# Fitting a minibinder to a Shewanella CZB domain

The surface this binder covers is a mostly helical patch on a CZB domain-containing protein from Shewanella, where hydrophobic and aromatic side chains sit among charged ones. The binder, 72 residues long, meets it with its first and third helices.

Target sequence: MKNLSFDEIKQVLNIVEKSYIVHEKWYEDLIKTLLCRLPIEDRFIGKCPHQKCQFGQWLYSENSRHLRNLPAFIKIEALHDRMHASAKEMCVRMKTTGFVLEHDYVAFLQHVHLFRENMNEFKHRVLSTLAHVENDAVEVKK

Starting binder: NELEELKEDIIFFLRGMGILNKEFIKELIEEVREEASKLKKDVSAEEIVSILFKVIRKNPDKIEKVKAENAQ

Computed backbone of the complex, before any changes:
């Protein structure tokens, strides 16, 4: 986070807030699909599902290239991938057996919680970086 | 009705979230039933699941309290 401009910090915060909304809808759609036994959409069971959602599109776009060596970014990218992978594993099991297995569901929820916790930490570190930038600007002007 | 057909699957889902208290699960299901009856006579499975998430979102503090009790 140390070399982010003010505009880059605000972009990251906007992406993070949109990601919460998008993944909440994604989660509800997935559970609805499984509970109601709807046809499983390609976004859940297809190739590279973590690259297809809005947050994933940003993670692998040129707009986030400058962040890719940051440990917090690497961590949240990996957790996002694992969350989507666990959802896909649950969907594959449902498709092949007709059931959601308890251990698949528990593992999926653990990945969801871990992703959310680390997204909150990532957001907090971005906000702390913004506060430091504003304080440095005030100190220079005084 | 669709709620009764989904009931065991809903309970499975809630248990995975850490909501294990049987009386609280009954309260959630009754609230879903009440909200569904306000909409129309024949509520689809998809509408019931949408109502379930609405009910869960209305009770965030109560749900967190139940999860904490069960984690002990």
């Amino acid at each position: 986070m140390k070399n982010l401009s003010f505009d880059e910090i605000k972009q990251v915060l906007n992406i993070v807030e949109k990601s919460y909304i998008v993944h909440e809808k994604w989660y509800e759609d997935l559970i609805k699909t499984l509970l109601c036994r709807l046809p499983i959409e390609d976004r859940f069971i297809g190739k590279c599902p973590h690259q297809k959602c809005q947050f994933g599109q940003w993670l692998y776009s040129e707009n986030s290239r400058h962040l890719r060596n940051l440990p917090a970014f690497i961590k949240i990218e990996a957790l996002h991938d694992r969350m989507h992978a666990s959802a896909k594993e649950m969907c594959v099991r449902m498709k092949t057996t007709g059931f959601v297995l308890e251990h698949d569901y528990v593992a999926f929820l653990q990945h969801v919680h871990l992703f959310r916790e680390n997204m909150n930490e990532f957001k907090h570190r971005v906000l702390s970086t913004l506060a430091h930038v504003e304080n440095d600007a005030v100190e220079v002007k005084k | 009705n669709e709620l009764e057909e989904l009931k065991e699957d809903i309970i499975f889902f809630l248990r995975g979230m850490g909501i294990l208290n049987k009386e609280f699960i009954k309260e959630l299901i009754e609230e879903v039933r009440e909200e569904a009856s306000k909409l129309k006579k024949d509520v689809s499975a998809e509408e019931i699941v949408s109502i379930l998430f609405k009910v869960i979102r209305k009770n965030p503090d109560k749900i967190e309290k139940v999860k904490a009790e069960n984690a002990q």

Every structure and binding effect described here is computed by a predictive model rather than measured. Each mutant is built from, and compared with, the best design so far, which we call the reference.

## Helix 3 along the target's helix

What is the net effect of F53Y on binding? In the starting binder, F53 on helix 3 rests against the target's Y27, E28 and I31.

Result: a large predicted loss. The model cannot place the mutant on the target with confidence. Tyrosine adds only a hydroxyl, so this site may lack room for it or a partner to hydrogen-bond with it.

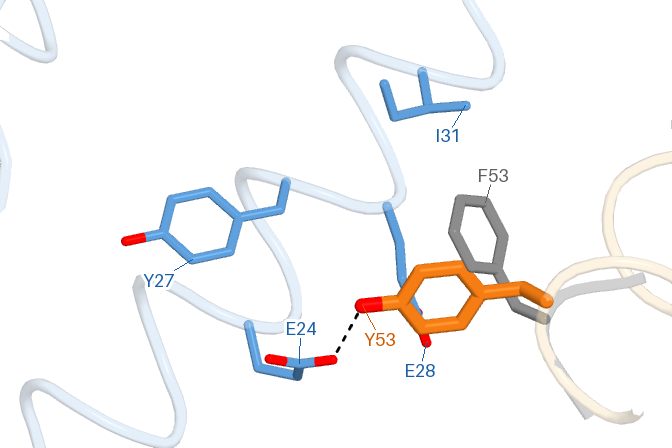
The F53Y site with the target's E24, Y27, E28 and I31; close-ups show the old side chain in gray, the new one in orange and target residues in blue. Each close-up shows one of several predicted models, with close polar atoms joined by dashes; the text follows the consensus of the predictions, so the two can differ.

Is S50D a good idea or a bad one? The binder's S50, a turn back along helix 3, hydrogen-bonds to the target's K32.

Result: a good idea, with predicted affinity rising. D50 forms a salt bridge with K32, and the binder's F13 gains contact with the target's L35. A negative carboxylate probably suits the positive lysine better than a neutral hydroxyl does. This mutant becomes the reference.

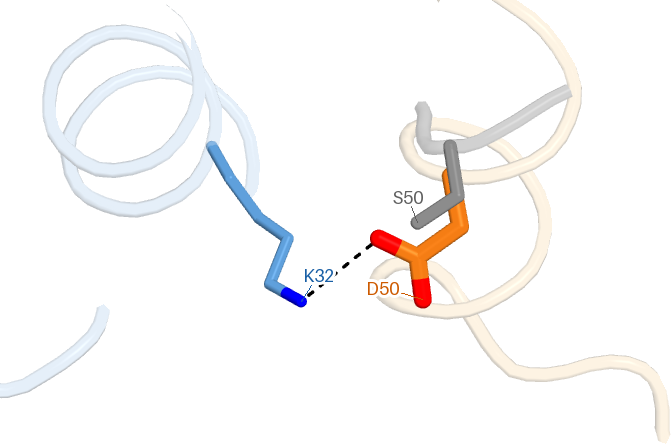
S50D beside the target's K32.

Does E46Y tighten or loosen binding? The binder's E46, near the start of helix 3, lies against the target's K32, C36 and L38.

Result: the model has it loosening sharply. Y46 keeps only K32, and the binder's neighbouring A45 comes away from C36. The bulky ring may keep this end of the helix from settling.

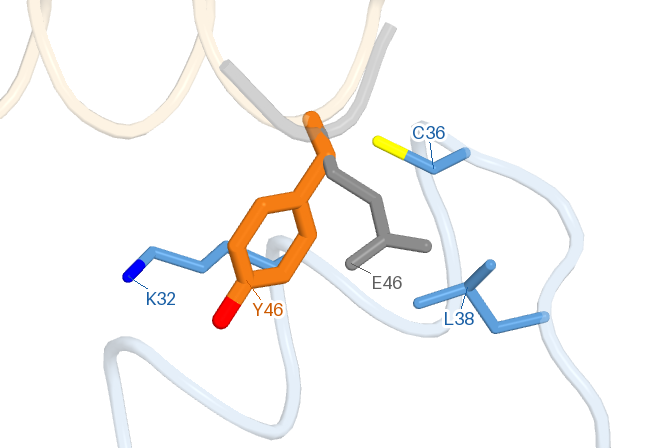
E46Y with the target's K32, C36 and L38.

## Both helices around the target's L35 and C36

Will the target be held less tightly after D9M? The binder's D9, on helix 1, only grazes the target's L35.

Result: yes, less tightly, the model predicts. M9 does pack against L35, so the contacts do not explain the loss. Adding a hydrophobic contact is no guarantee of a better design.

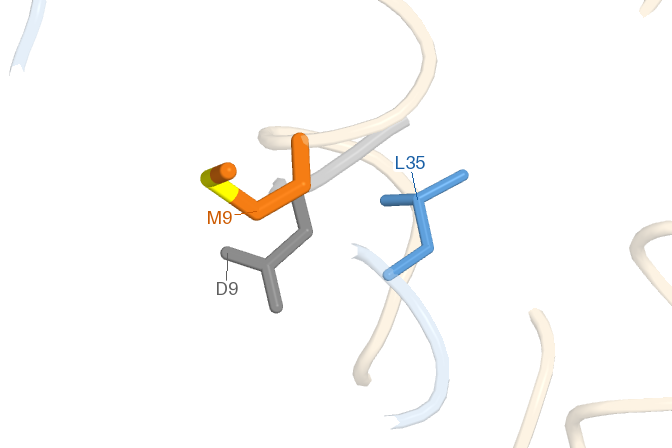
D9M next to the target's L35.

What does I10K do to binding overall? The binder's I10, next along helix 1, leans on the target's L35.

Result: a large computed loss, with no reliable docked arrangement. A likely cause is that lysine brings a charge into hydrophobic surroundings, where it would have to shed water.

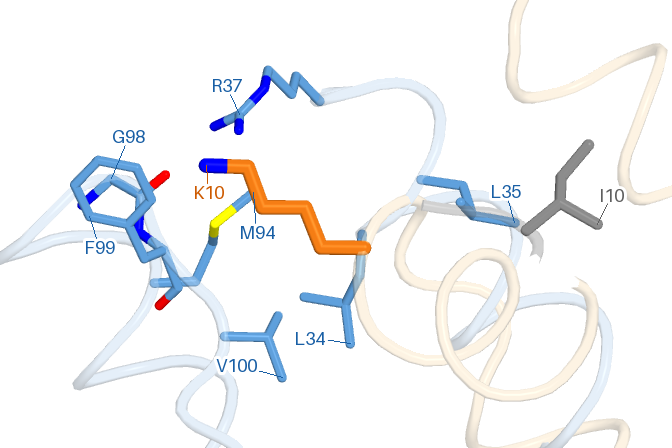
I10K laid onto the earlier design's pose, with the target's L34, L35, R37, M94, G98, F99 and V100.

Is E46Q good or bad for binding? Back on helix 3, the binder's E46 touches the target's K32, C36 and L38.

Result: neither, really, as predicted binding holds steady. Q46 keeps the same neighbours. Glutamine has much the shape of glutamate without the charge, which suggests the charge matters little here. The reference keeps E46.

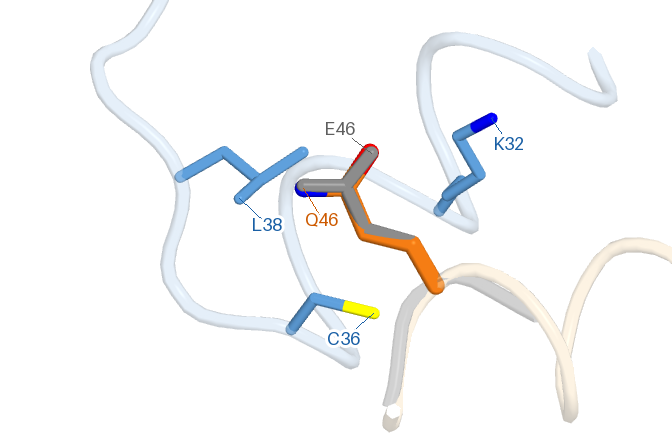
E46Q with the target's K32, C36 and L38.

With D9R, is the grip tighter or looser? The binder's D9 makes only slight contact with the target's L35.

Result: much tighter, by the look of the model. R9 hydrogen-bonds to the backbone of L35 and lies against the target's R37, despite their like charges.

The rest of helix 1 adjusts too. The binder's R15 packs against the target's E102 and forms a salt bridge with it, while F13 gains contact with the target's Y27. In exchange, the binder's F12 leaves the target's V100 and E102, and F13 loses its backbone hydrogen bond to the target's Y105.

Arginine can reach a backbone carbonyl and donate a hydrogen bond, which neither aspartate nor methionine offers. That may explain the gain, though the shifted contacts could contribute. The reference now carries both S50D and D9R.

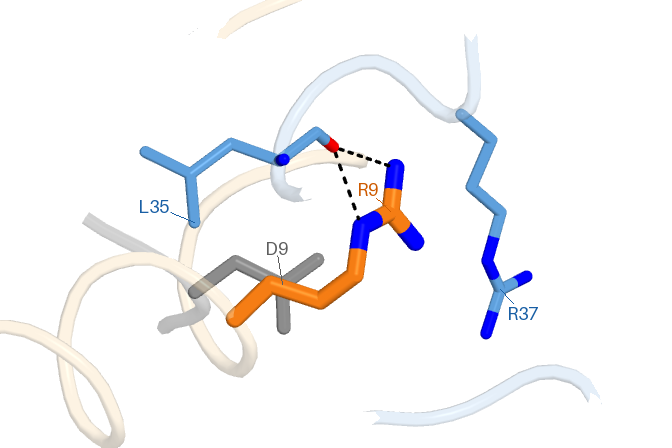
D9R with the target's L35 and R37.

## The edge near the target's E102

Does G16M weaken the hold on the target? The binder's G16, on helix 1, sits just within reach of the target's E102, Y105, V106 and L109.

Result: no, the predicted hold is about the same. M16 packs against E102 and Y105, and the binder's L6, F12 and F53 gain contacts with the target's L35, E102 and Y27, respectively. However, the binder's R15 loses E102, salt bridge included, and F13 loses Y27. The gains and losses plausibly cancel, and G16 stays.

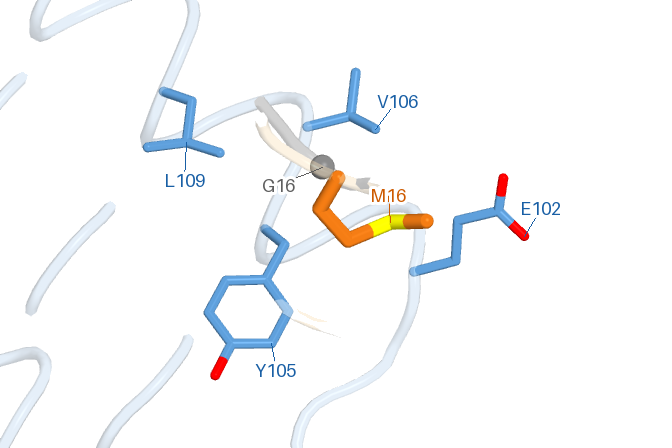
G16M with the target's E102, Y105, V106 and L109.

What is the net effect of L20K? The binder's L20, in the loop after helix 1, brushes the target's E102.

Result: essentially none in the prediction. K20 forms a salt bridge with E102, but a charge pair at an exposed edge may earn little over contact with water. The binder's R15 also already pairs with that glutamate in the reference, which is unchanged.

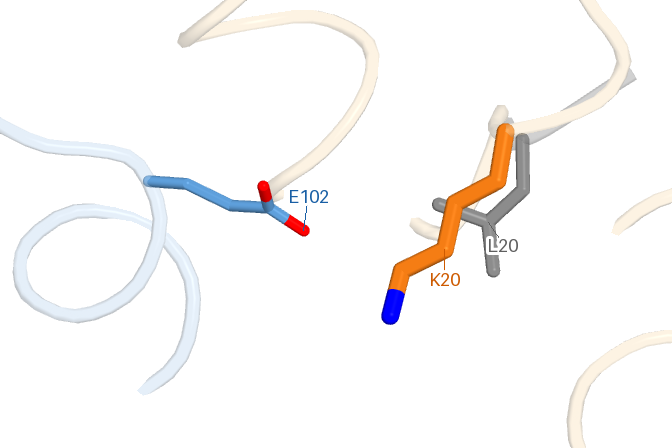
L20K beside the target's E102.

## The start of helix 3

Would E46N help or hurt? In the current reference, the binder's E46 rests on the target's K32 and L38.

Result: neither, with computed binding about level. The shorter asparagine keeps K32 and lets go of L38, so that second contact seems dispensable.

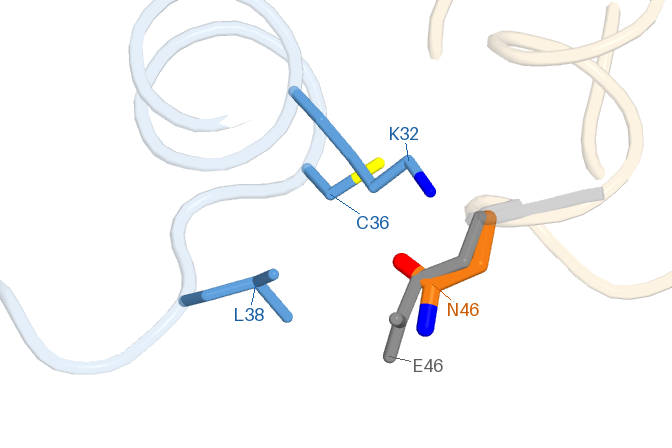
E46N with the target's K32, C36 and L38.

Does E46A tighten or loosen the complex? This trims the same binder glutamate, which touches the target's K32 and L38, down to a methyl group.

Result: seemingly neither, in the model. A46 still touches K32. With glutamine, asparagine and alanine all tolerated and tyrosine costly, the position appears to limit bulk more than it demands any particular chemistry. The reference retains E46.

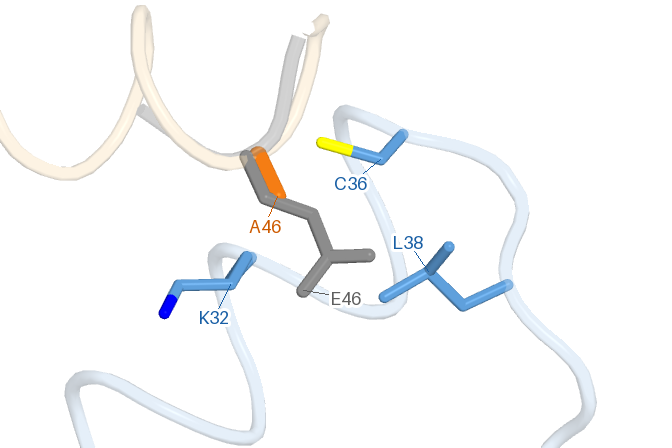
E46A with the target's K32, C36 and L38.

## Around L35 and out to the binder's N-terminus

Will binding be weaker after L52Y? The binder's L52, on helix 3, has only a glancing contact with the target's L35.

Result: yes, it is predicted to be far weaker. Y52 makes no consistent contact with the target, yet helix 1 is affected. The binder's I10 gains the target's L35 and F12 gains V100 and E102, while F13 loses Y27 and R15 loses its packing on E102. Perhaps the larger ring disturbs how the binder's own helices fit together.

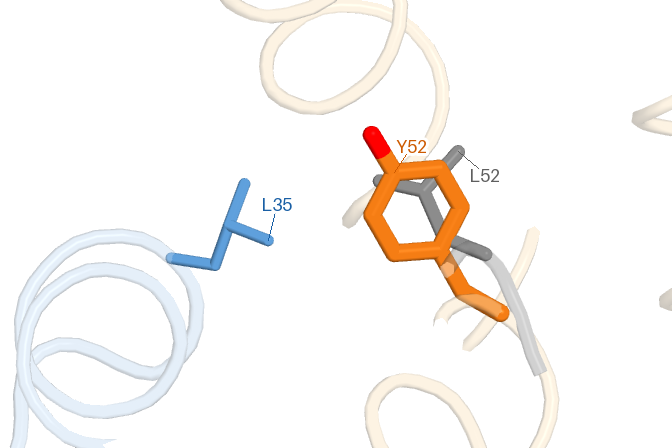
L52Y near the target's L35.

On balance, what does L6F do to binding? The binder's L6, early in helix 1, skims the target's L35 and C36.

Result: little or no predicted change. F6 packs against L35, but as with M9, extra hydrophobic contact there brings no benefit. The ring seems merely tolerated and is not carried forward.

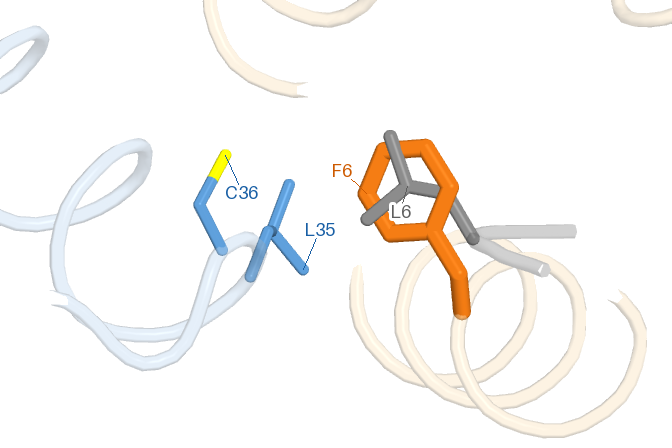
L6F with the target's L35 and C36.

Is I10V a good move or a bad one? In this reference, the binder's I10 just reaches the target's L35.

Result: neither, as expected affinity stays about the same. V10 makes the same light contact. Valine is a carbon shorter but still branched and hydrophobic, which is apparently enough. The reference keeps I10.

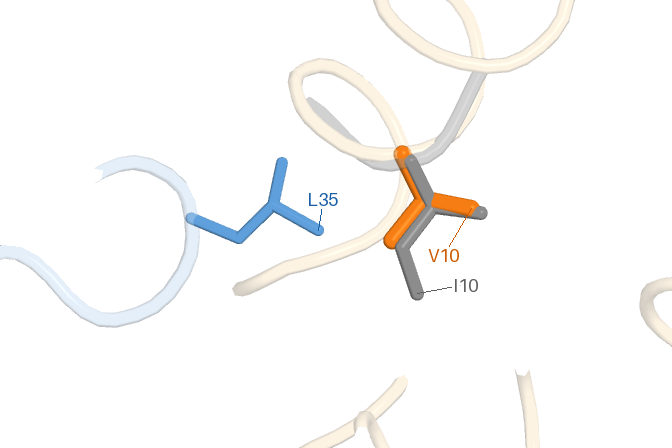
I10V near the target's L35.

With E2K, does binding tighten or loosen? The binder's E2, at the beginning of helix 1, has no lasting contact with the target.

Result: neither, as far as the model can tell. K2 also stays clear of the target, which probably explains why reversing the charge matters so little. The mutation is not kept.

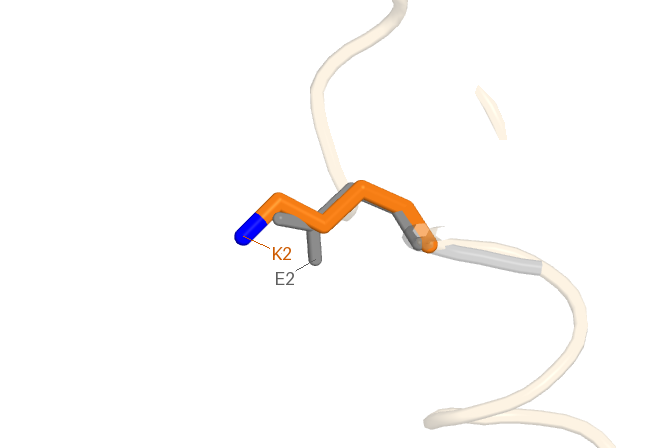
E2K, with no target residue close enough to be drawn.

Will the target be bound less tightly after L52A? Here alanine replaces the binder leucine on helix 3 that grazes the target's L35.

Result: yes, far less tightly in the prediction, and the binder's placement becomes uncertain. Both a larger and a smaller side chain are costly at a position that hardly meets the target. This suggests that L52 supports the binder's own core, where alanine would leave a cavity.

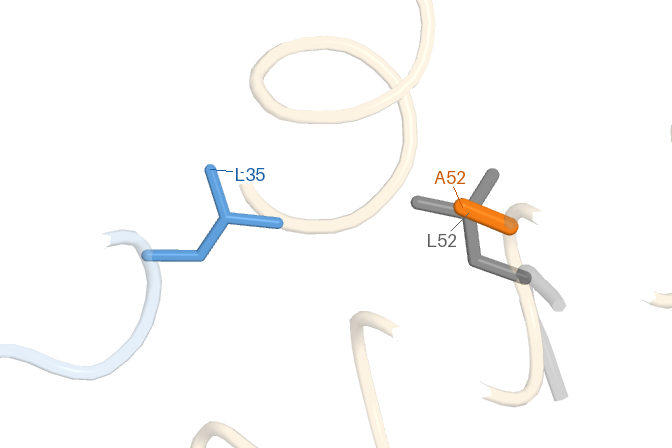
L52A laid onto the earlier design's pose, near the target's L35.

What is the net effect of I10R? The binder's I10 lightly touches the target's L35.

Result: a large predicted loss, with no dependable binding pose. Arginine fares as lysine did, while valine is tolerated, so the position seems to need a compact hydrophobic residue. The same side chain that helps at binder position 9 is costly one step along the helix, where it points in a different direction.

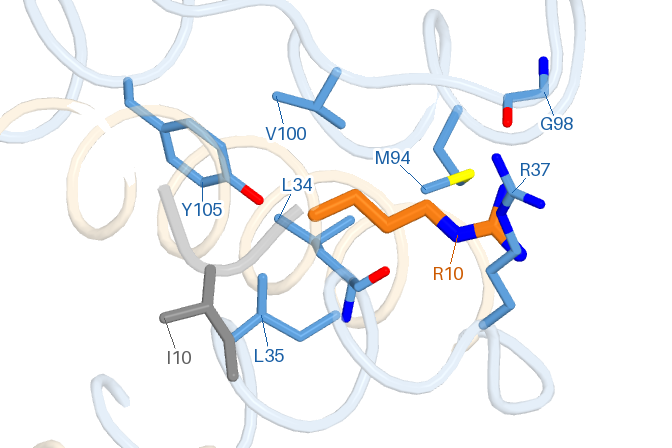
I10R laid onto the earlier design's pose, with the target's L34, L35, R37, M94, G98, V100 and Y105.

## What this target wants

The best design overall is the starting binder with S50D and D9R. It is predicted to bind far better than the start, and its interface is modelled with confidence.

Final binder: NELEELKERIIFFLRGMGILNKEFIKELIEEVREEASKLKKDVSAEEIVDILFKVIRKNPDKIEKVKAENAQ

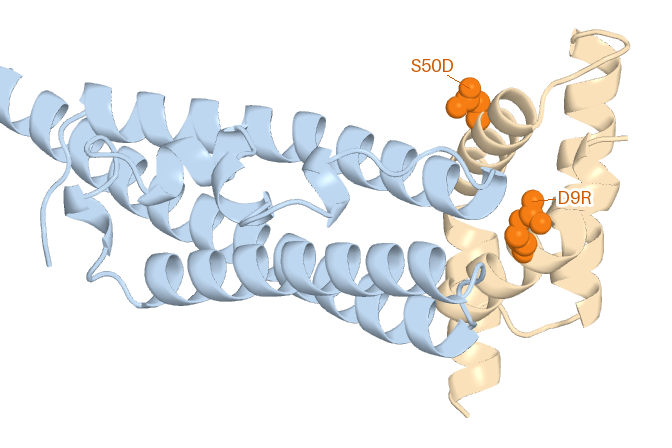
The whole final complex, with the target in pale blue, the binder in pale orange and the side chains that differ from the start as orange spheres.

The predictions favor a hydrophobic centre. On helix 1, the binder's F12 meets the target's Y105, F13 meets Y27, I31 and Y105, and M17 meets L109. On helix 3, the binder's A45 meets the target's C36, V49 meets K32, L35 and C36, and F53 meets E28 and I31. Of these binder positions only 53 was mutated, and it prefers phenylalanine to tyrosine.

Around that centre, they favor well-placed polar partners: arginine at binder position 9 for the backbone of the target's L35, and aspartate at 50 for the target's K32. The binder's R15 and R57 add salt bridges to the target's E102 and E28, though neither arginine was mutated. Behind the contact surface, the predictions favor leucine at 52 and isoleucine or valine at 10.

The changes to avoid in the binder, by these predictions, are tyrosine at 46, 52 or 53, alanine at 52, methionine at 9, and a long, positively charged side chain at 10. Binder positions 2, 6, 16 and 20 accept the substitutions tried without a predicted gain, as does 46 with glutamine, asparagine or alanine.